# A minibinder against an antitoxin toxin-binding domain

The target was an antitoxin Xre/MbcA/ParS-like toxin-binding domain-containing protein from Pseudomonadota.

Target sequence: MQFATVQPVLARSDLPVITDEEAAALARTTVNLFRGWELTDAEARTLLGDMAQRTWARWKTGDIGRIDRDLRARMAILMGIHKALRYLFADPARGYAWIRKPNAAFAGRSALDVMLRGEITDLIDLRAYLDAERGAW

Starting binder sequence: NEELVKYVKNNFEQIKDLLEFYIAIFKESGKEELAEEAKEFIEKMEKEVKRYLKKAEKDEDSEEDAEKVLELIFKAFMKFDREVEEVRRKRSQ

The two are predicted to dock like this:
Amino acid sequence: MQFATVQPVLARSDLPVITDEEAAALARTTVNLFRGWELTDAEARTLLGDMAQRTWARWKTGDIGRIDRDLRARMAILMGIHKALRYLFADPARGYAWIRKPNAAFAGRSALDVMLRGEITDLIDLRAYLDAERGAW
Amino acid sequence: NEELVKYVKNNFEQIKDLLEFYIAIFKESGKEELAEEAKEFIEKMEKEVKRYLKKAEKDEDSEEDAEKVLELIFKAFMKFDREVEEVRRKRSQ
Repeated sequence: MQFATVQPVLARSDLPVITDEEAAALARTTVNLFRGWELTDAEARTLLGDMAQRTWARWKTGDIGRIDRDLRARMAILMGIHKALRYLFADPARGYAWIRKPNAAFAGRSALDVMLRGEITDLIDLRAYLDAERGAW
Repeated sequence: NEELVKYVKNNFEQIKDLLEFYIAIFKESGKEELAEEAKEFIEKMEKEVKRYLKKAEKDEDSEEDAEKVLELIFKAFMKFDREVEEVRRKRSQ
């Protein structure tokens, strides 16, 4: 009972190529996004592919080290989610609240619950859902 | 009112950082004019945020100023999001 054909999984070839300079800027943006979403450290680390606690602590102080391909892809998808929410909700606070609300589209789970499953495909599915909602306008 | 101040600050910081990411993309793609335009918009947003915060600090009626600032931030985001998506599309060809 999968609805993959109804919510097309964006082909991974559509994920943007991120250079080293772009990745550093993306990491700083992600830290601030998660602060705005009021994520706990554990939640933030989960969304970033089980990032080590010490690495996350350094990111929060602006100390951005090397960023591998999987992490770049995760952050690029998270930025897509962020962008979609900014288009859908003129008031950013409503978008921030929306990610925590139970949602029938997710079998009663919130968007944050979907993301906290920790798989990159969960992030892709949420982005695709939001892009479809944005396009329905 | 403290809640509104927090939201304006968070909104500005998030979009500023996102635009700085876009600036990195513009520079890596040889789009220096777009990078400079984005920097100018960040400076404009910062000035308007400052103006709003000064009114809010003086306990003046500042809700209309907050709305204006948030609209400016969103318009900047839309403009440069469109530009960066076009740049990235061409890079993946």

All structures and shifts in binding described here were predicted by a computational model, and none was measured.

## 1. Y7L/E28L/E85P

In the binder's first helix, Tyr7 lay against target Ala93, and Glu28 against target Glu21 and Glu22. In its third helix, Glu85 formed a salt bridge with target Lys83. Computed binding went down when all three were replaced, and the starting design remained the running best.

The model could not place this variant reliably. Proline removes the charge needed for the salt bridge and tends to disrupt a helix, making it a plausible culprit, although the leucines may have contributed.

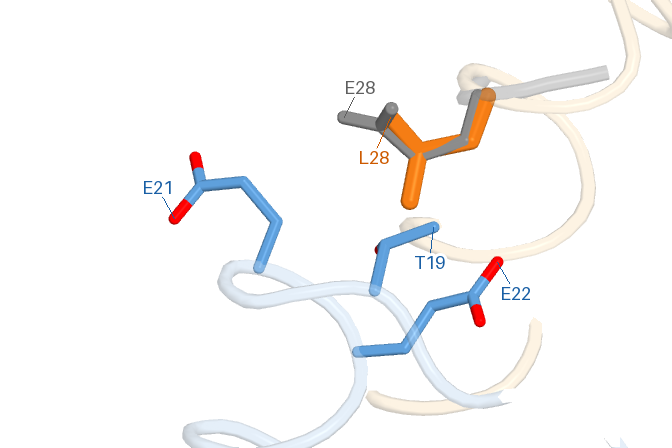
E28L, with the variant laid onto the earlier pose near target Thr19, Glu21 and Glu22; close-ups show the old side chain in gray, the new in orange and target residues in blue. Each close-up shows one of several predicted models, with close polar atoms joined by dashes; the description keeps to bonds found in a majority of the models.

## 2. F74R/S92N

Both changes lay in the binder's third helix, where Phe74 grazed target Arg86 and Tyr87 and Ser92 had no steady partner. The pair was predicted to be advantageous and became the running best.

Arg74 only brushed target Arg86 and Ala90, Asn92 stayed clear of the target, and binder Arg88 lost its contact with target Pro16. These contacts did not explain the gain.

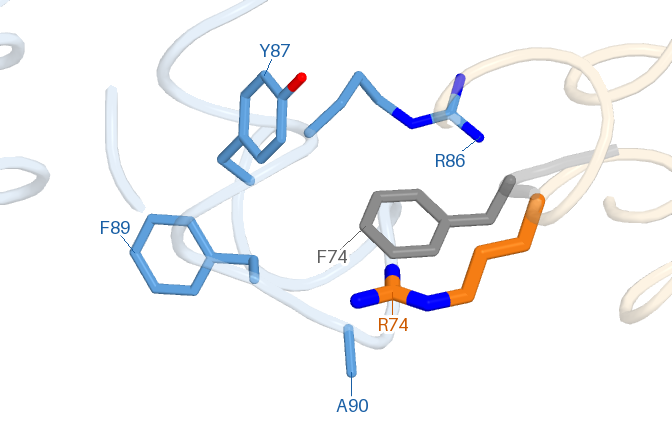
F74R beside target Arg86, Tyr87, Phe89 and Ala90.

## 3. K6R/E28Q/F77Y

Binder Lys6 made no lasting contact, Glu28 adjoined target Glu21 and Glu22, and Phe77, in the third helix, rested on target Lys83, Arg86 and Tyr87. By the model, this design was far less likely to bind than the running best, and it was dropped.

No dependable arrangement of the complex emerged. Tyrosine's added hydroxyl may have been hard to accommodate at position 77, but that change was not tested alone.

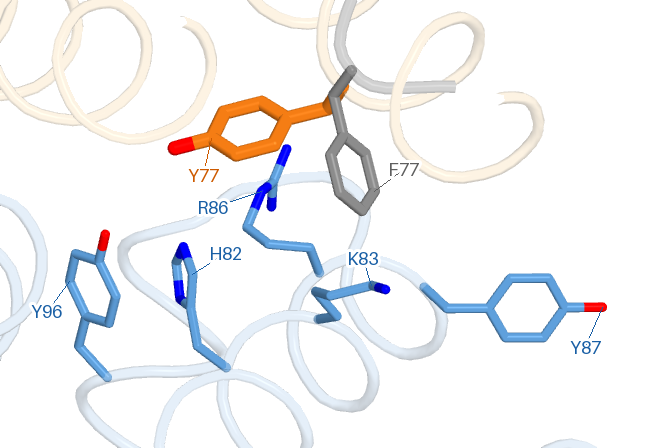
F77Y among target His82, Lys83, Arg86, Tyr87 and Tyr96.

## 4. R74M

The binder's Arg74, in light contact with target Arg86 and Ala90, became an uncharged methionine. The change was predicted to be tolerated, ranking about level with the running best, which kept arginine.

Met74 skimmed target Arg86 and Tyr87. Elsewhere, binder Tyr7 traded a hydrogen bond to target Asp91 for one to the Ala90 backbone, and binder Glu28 gained one to target Thr19. A positive charge at position 74 appeared dispensable.

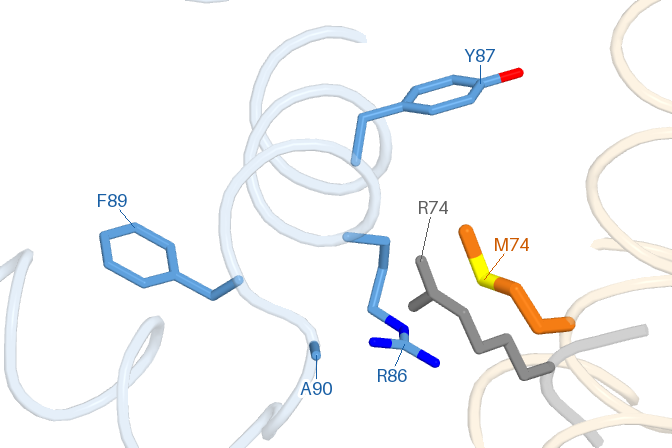
R74M next to target Arg86, Tyr87, Phe89 and Ala90.

## 5. F21A

Phe21, in the binder's first helix, set its ring against Glu22, Ala25 and Leu26 of a target helix. Cutting it back to alanine sent computed binding sharply down, so phenylalanine stayed.

The model no longer found a convincing way to dock the binder. This isolated change suggested that the ring was an anchor, covering a largely nonpolar patch that a methyl group could not fill.

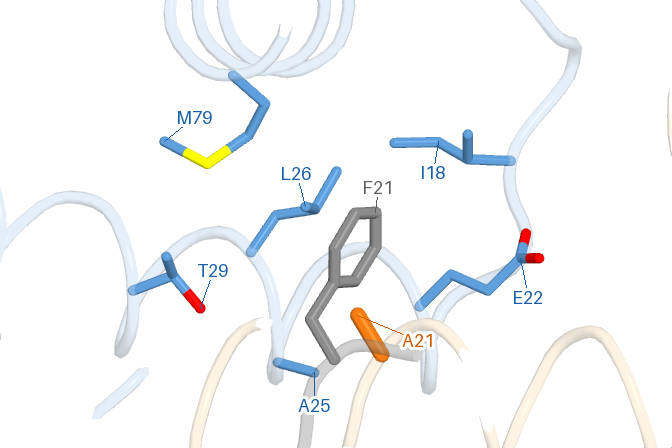
F21A facing target Ile18, Glu22, Ala25, Leu26, Thr29 and Met79.

## 6. E28H/F77D

Binder Glu28 lay along target Glu21 and Glu22, while Phe77 covered target Lys83, Arg86 and Tyr87. The design carrying histidine and aspartate at these positions ranked worse than the running best and was set aside.

His28 retained only the Glu21 contact, and Asp77 formed a salt bridge with target Arg86. Binder Asn11 lost its hydrogen bond to that arginine, and binder Met78 parted from target Tyr87. The new charge pair probably could not replace the ring's broad packing, though His28 may have shared the blame.

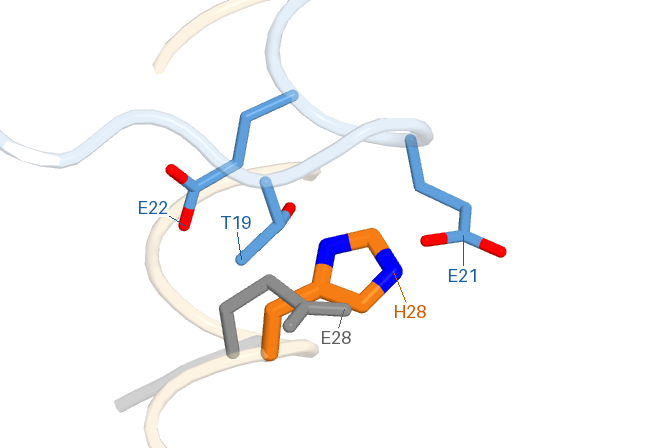
E28H near target Thr19, Glu21 and Glu22.

## 7. I15V/F77V

Ile15 in the binder's first helix and Phe77 in its third both leaned on target Arg86, with Phe77 also reaching Lys83 and Tyr87. Shortening both to valine was predicted to be severely damaging, and neither change was kept.

The binder's position became uncertain. Arginine and lysine have long hydrocarbon stems that can support nonpolar side chains, and the valines may have been too short to reach them. Tyrosine, aspartate and valine at position 77 had each now appeared in a poorer design, always alongside other changes.

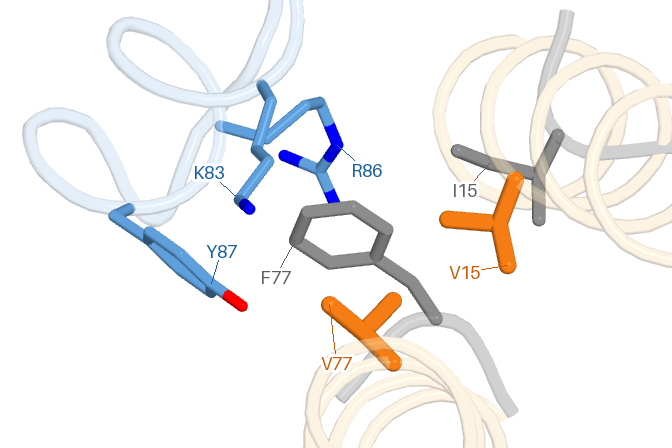
F77V and I15V around target Lys83, Arg86 and Tyr87.

## 8. Q14L

Gln14, on the binder's first helix, touched target Tyr96 and hydrogen-bonded to it. With leucine in its place, the binder was less likely to bind, by the model, and the running best stood.

Leu14 settled against target Asn32, Leu33 and His82 instead. Binder Ile15 lost touch with target Arg86, while binder Arg88 regained target Pro16. The site seemed to prefer a side chain capable of hydrogen bonding over added nonpolar contact.

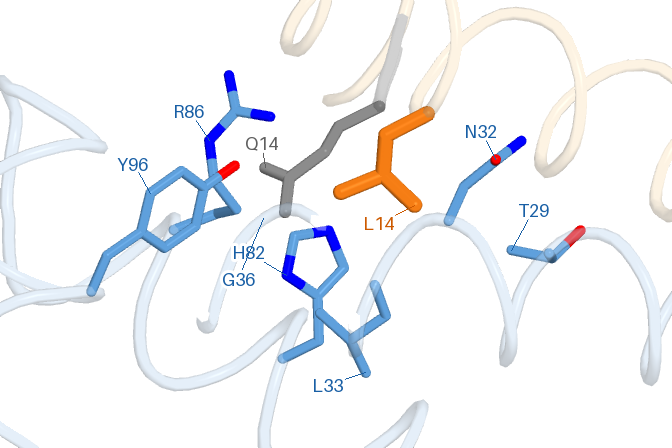
Q14L amid target Thr29, Asn32, Leu33, Gly36, His82, Arg86 and Tyr96.

## 9. Y7Q/I25V/R74Q

In the running best, binder Tyr7 hydrogen-bonded to target Asp91 and lay against Pro92. Binder Ile25 touched target Glu22, and Arg74 grazed target Arg86 and Ala90. Computed binding went up, and all three changes were carried forward.

Gln7 preserved the bond to Asp91, and Val25 still met Glu22. Gln74 hydrogen-bonded to both the backbone and the side chain of target Arg86, as an amide that donates and accepts bonds can do. That may have helped, but no single change could be credited.

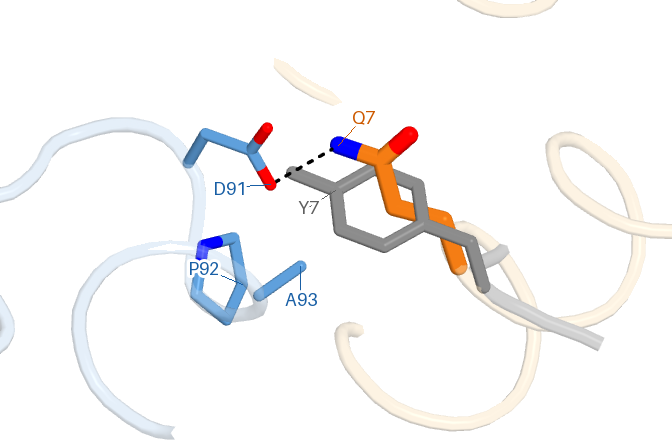
Y7Q beside target Asp91, Pro92 and Ala93.

## 10. F21K

Lysine replaced the binder's Phe21, whose ring had lain on the target helix bearing Glu22 and Leu26. This design ranked far worse than the running best and was discarded.

The prediction gave no trustworthy binding position. Although lysine is long and could in principle pair with target Glu22, it fared poorly, as alanine had. Both results pointed to a need for a broad hydrophobic face.

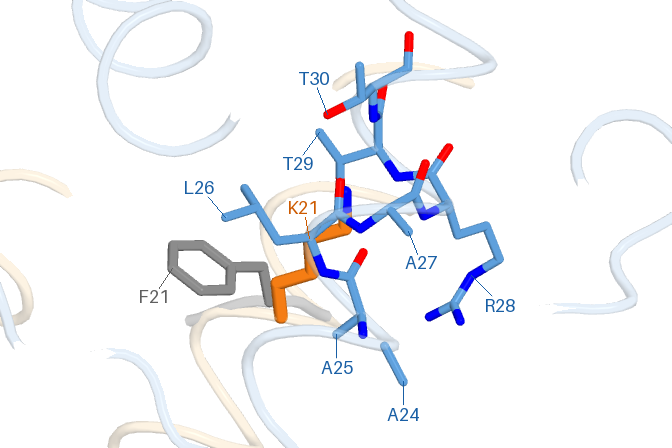
F21K, with the variant laid onto the earlier pose along target Ala24 through Thr30.

## 11. A24Y/E28R

One turn apart on the binder's first helix, Ala24 touched target Glu22, and Glu28 touched target Thr19, Glu21 and Glu22. Enlarging both was predicted to be strongly damaging, so the running best kept its original residues.

Tyr24 spread across target Glu21, Glu22 and Ala25. Arg28 made a salt bridge with target Glu22 and a hydrogen bond to the Val17 backbone, while binder Arg91 lost its own bond to that backbone. The two arginines may have competed, or the tyrosine may have crowded the site. Attractive new contacts did not guarantee a better prediction.

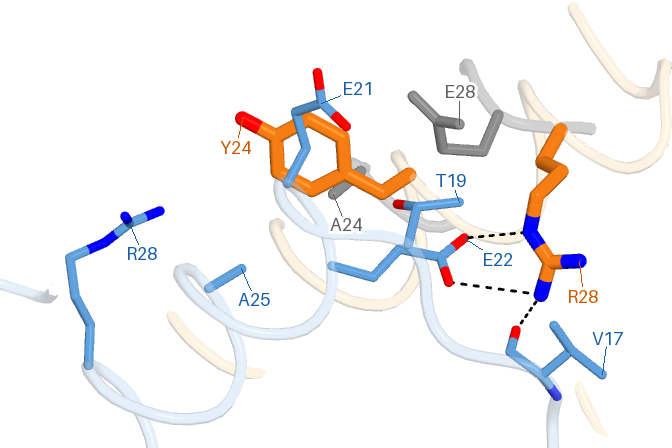
E28R and A24Y near target Val17, Thr19, Glu21, Glu22, Ala25 and Arg28.

## 12. N10D/Q74F

Asn10, in the binder's first helix, had no regular target partner, whereas Gln74 hydrogen-bonded to target Arg86. Computed binding was essentially unchanged by this pair, which was not adopted.

Asp10 just reached target Pro92, Phe74 brushed target Arg86 and Tyr87, and binder Met78 lost contact with Tyr87. Unless the changes offset each other, the hydrogen bonds of Gln74 mattered less than their appearance had suggested.

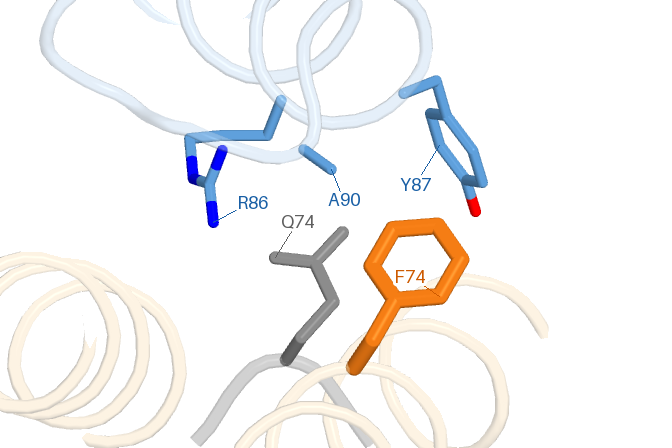
Q74F alongside target Arg86, Tyr87 and Ala90.

## 13. D17N

Asp17, in the binder's first helix, lay against target Thr29 and Asn32, with a backbone hydrogen bond involving Thr29 and another hydrogen bond to Asn32. Its neutral counterpart, asparagine, ranked better and entered the running best.

Asn17 kept the packing and the backbone bond but lacked the bond to Asn32. Binder Arg88 also came close to the like-charged target Lys83. The contacts offered no clear explanation, although a neutral amide may be easier than a carboxylate to shield from water at an interface.

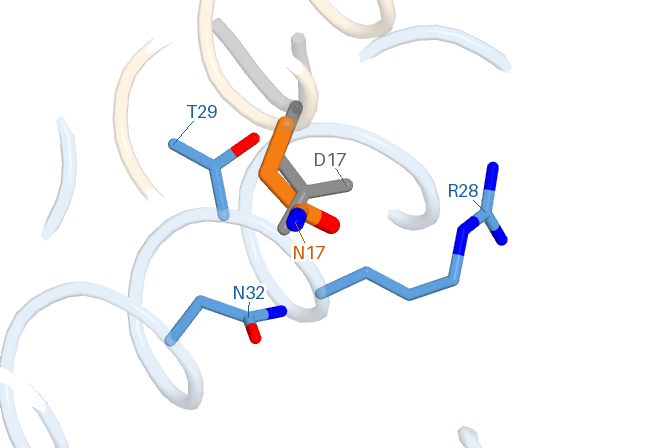
D17N beside target Arg28, Thr29 and Asn32.

## 14. R88F

Late in the binder's third helix, Arg88 now touched target Pro16 and sat near the positive charge of target Lys83. Phenylalanine here made the binder more likely to bind, by the model, and was retained.

The ring met Pro16 and Ile18 in a target loop, while binder Ala24 lost contact with target Glu22. The gain plausibly came from matching a nonpolar side chain to a nonpolar surface while relieving charge repulsion.

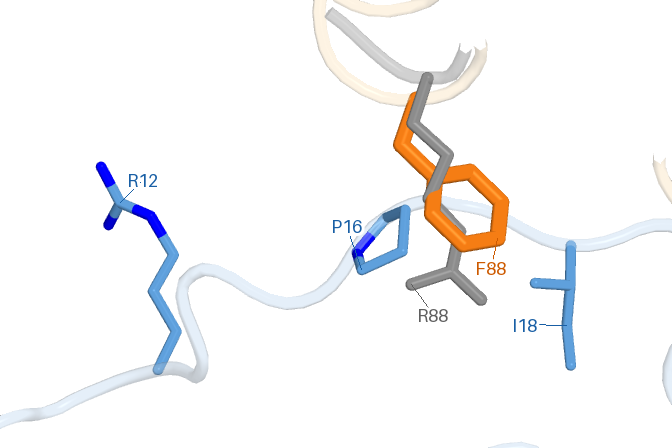
R88F near target Arg12, Pro16 and Ile18.

## 15. N10L/Y22R

Both first-helix positions had only marginal contacts: binder Asn10 with target Gly36 and Tyr96, and binder Tyr22 with target Lys83. Computed binding went down steeply, leaving the running best as it was.

The model could not settle on a complex. Arg22 may have brought an unwelcome positive charge toward target Lys83, or removed a ring that supported the binder's own fold. This design alone could not separate such effects from those of Leu10.

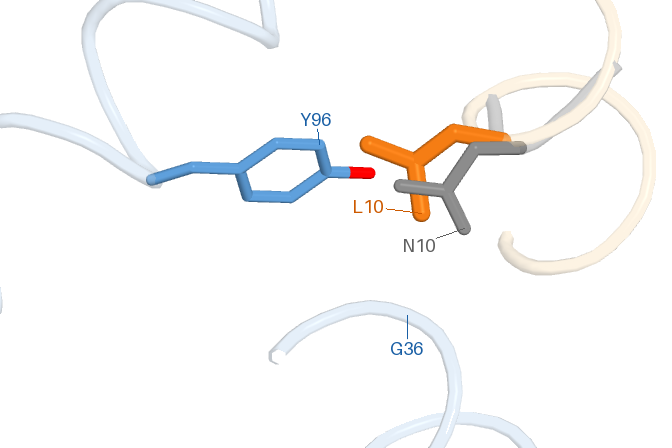
N10L, with the variant laid onto the earlier pose near target Gly36 and Tyr96.

## 16. E28Q

Binder Glu28 hydrogen-bonded to target Thr19 and lay beside target Glu21 and Glu22. Glutamine was predicted to be tolerated, with no clear gain, and glutamate stayed in the running best.

Gln28 reproduced those contacts, and binder Gln14 picked up one with target Leu33. Despite the acidic surroundings, removing this charge seemed to matter little. In hindsight, K6R or F77Y was the likelier source of trouble in design 3, although the binder had changed since then.

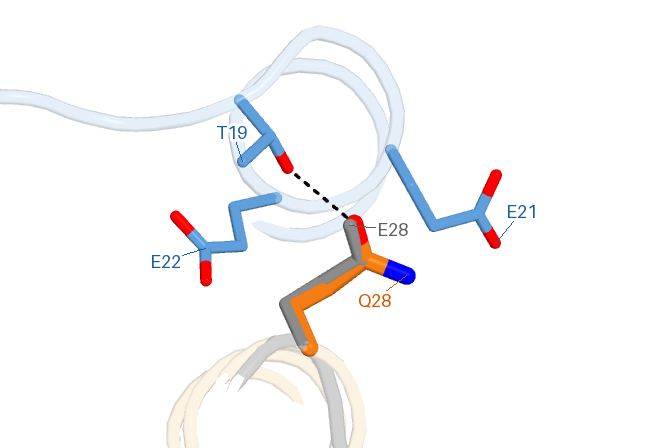
E28Q beside target Thr19, Glu21 and Glu22.

## 17. N10L/Q14S/V69L

Binder Asn10 skimmed target Gly36 and Tyr96. Gln14 lay against target His82 and Tyr96, hydrogen-bonding to Tyr96 and the Leu33 backbone, while Val69, in the binder's third helix, had no steady target contact. The combination was predicted to be advantageous and became the running best.

Leu10 nestled against target Pro92, Ala93 and Tyr96. Ser14 made a backbone hydrogen bond with target His82 and also bonded to Arg86, and Leu69 stayed off the interface. Binder Asn11 gained a bond to the target's Ala90 backbone, while binder Lys6 lost a salt bridge with target Glu38 and Phe21 lost contact with target Ala25.

The small, polar serine may have made room for leucine while keeping position 14 hydrogen-bonded, though neither change was isolated. Leu10's presence here also turned suspicion in design 15 toward Y22R.

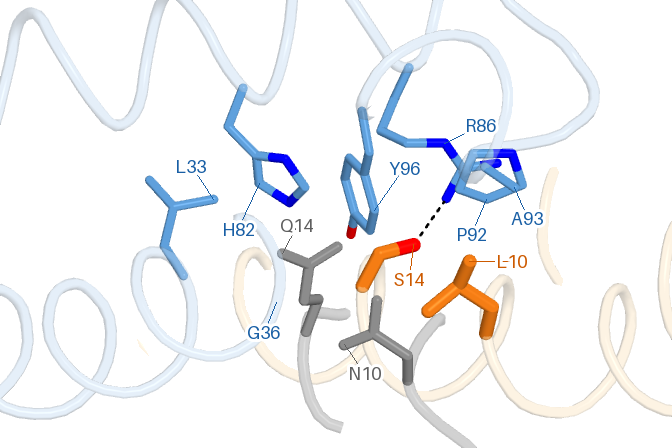
Q14S and N10L among target Leu33, Gly36, His82, Arg86, Pro92, Ala93 and Tyr96.

## What the predictions favored

Design 17 was the best overall, ranking far better than the start with a confidently predicted interface. It carried Y7Q/N10L/Q14S/D17N/I25V/V69L/F74Q/R88F/S92N.

Final binder sequence: NEELVKQVKLNFESIKNLLEFYIAVFKESGKEELAEEAKEFIEKMEKEVKRYLKKAEKDEDSEEDAEKLLELIQKAFMKFDREVEEVFRKRNQ

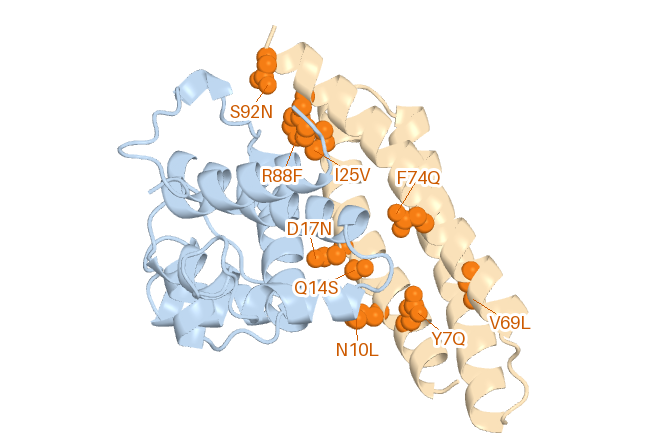
The whole final complex, with the target in pale blue, the binder in pale orange and the side chains that differ from the start as orange spheres.

The predictions favored hydrophobic anchors on the binder's first and third helices. The clearest evidence supported Phe21 against target Glu22 and Leu26, and Phe88 against the target loop at Ile18. Combined changes supported Phe77 over target Lys83, Arg86 and Tyr87, and Leu10 against target Pro92, Ala93 and Tyr96. Binder Ile15, Leu18 and Met78 completed the packing along the target helix spanning Met79 to Tyr87.

Around these anchors, the model favored neutral polar residues: asparagine at binder position 17, by target Thr29 and Asn32, and a hydrogen-bonding side chain at 14, which joined binder Asn11 in holding target Arg86. Salt bridges from binder Asp81 and Glu85 to target Lys83, and from Arg91 to target Glu22, persisted in the final design. Position 74 accepted varied chemistry, and 28 accepted glutamate or glutamine.

The predictions argued against a small or charged residue at binder position 21, leucine at 14 and arginine at 88. With less certainty, since the changes came in groups, they also discouraged replacing Phe77, putting proline at 85 or arginine at 22, and enlarging positions 24 and 28 together.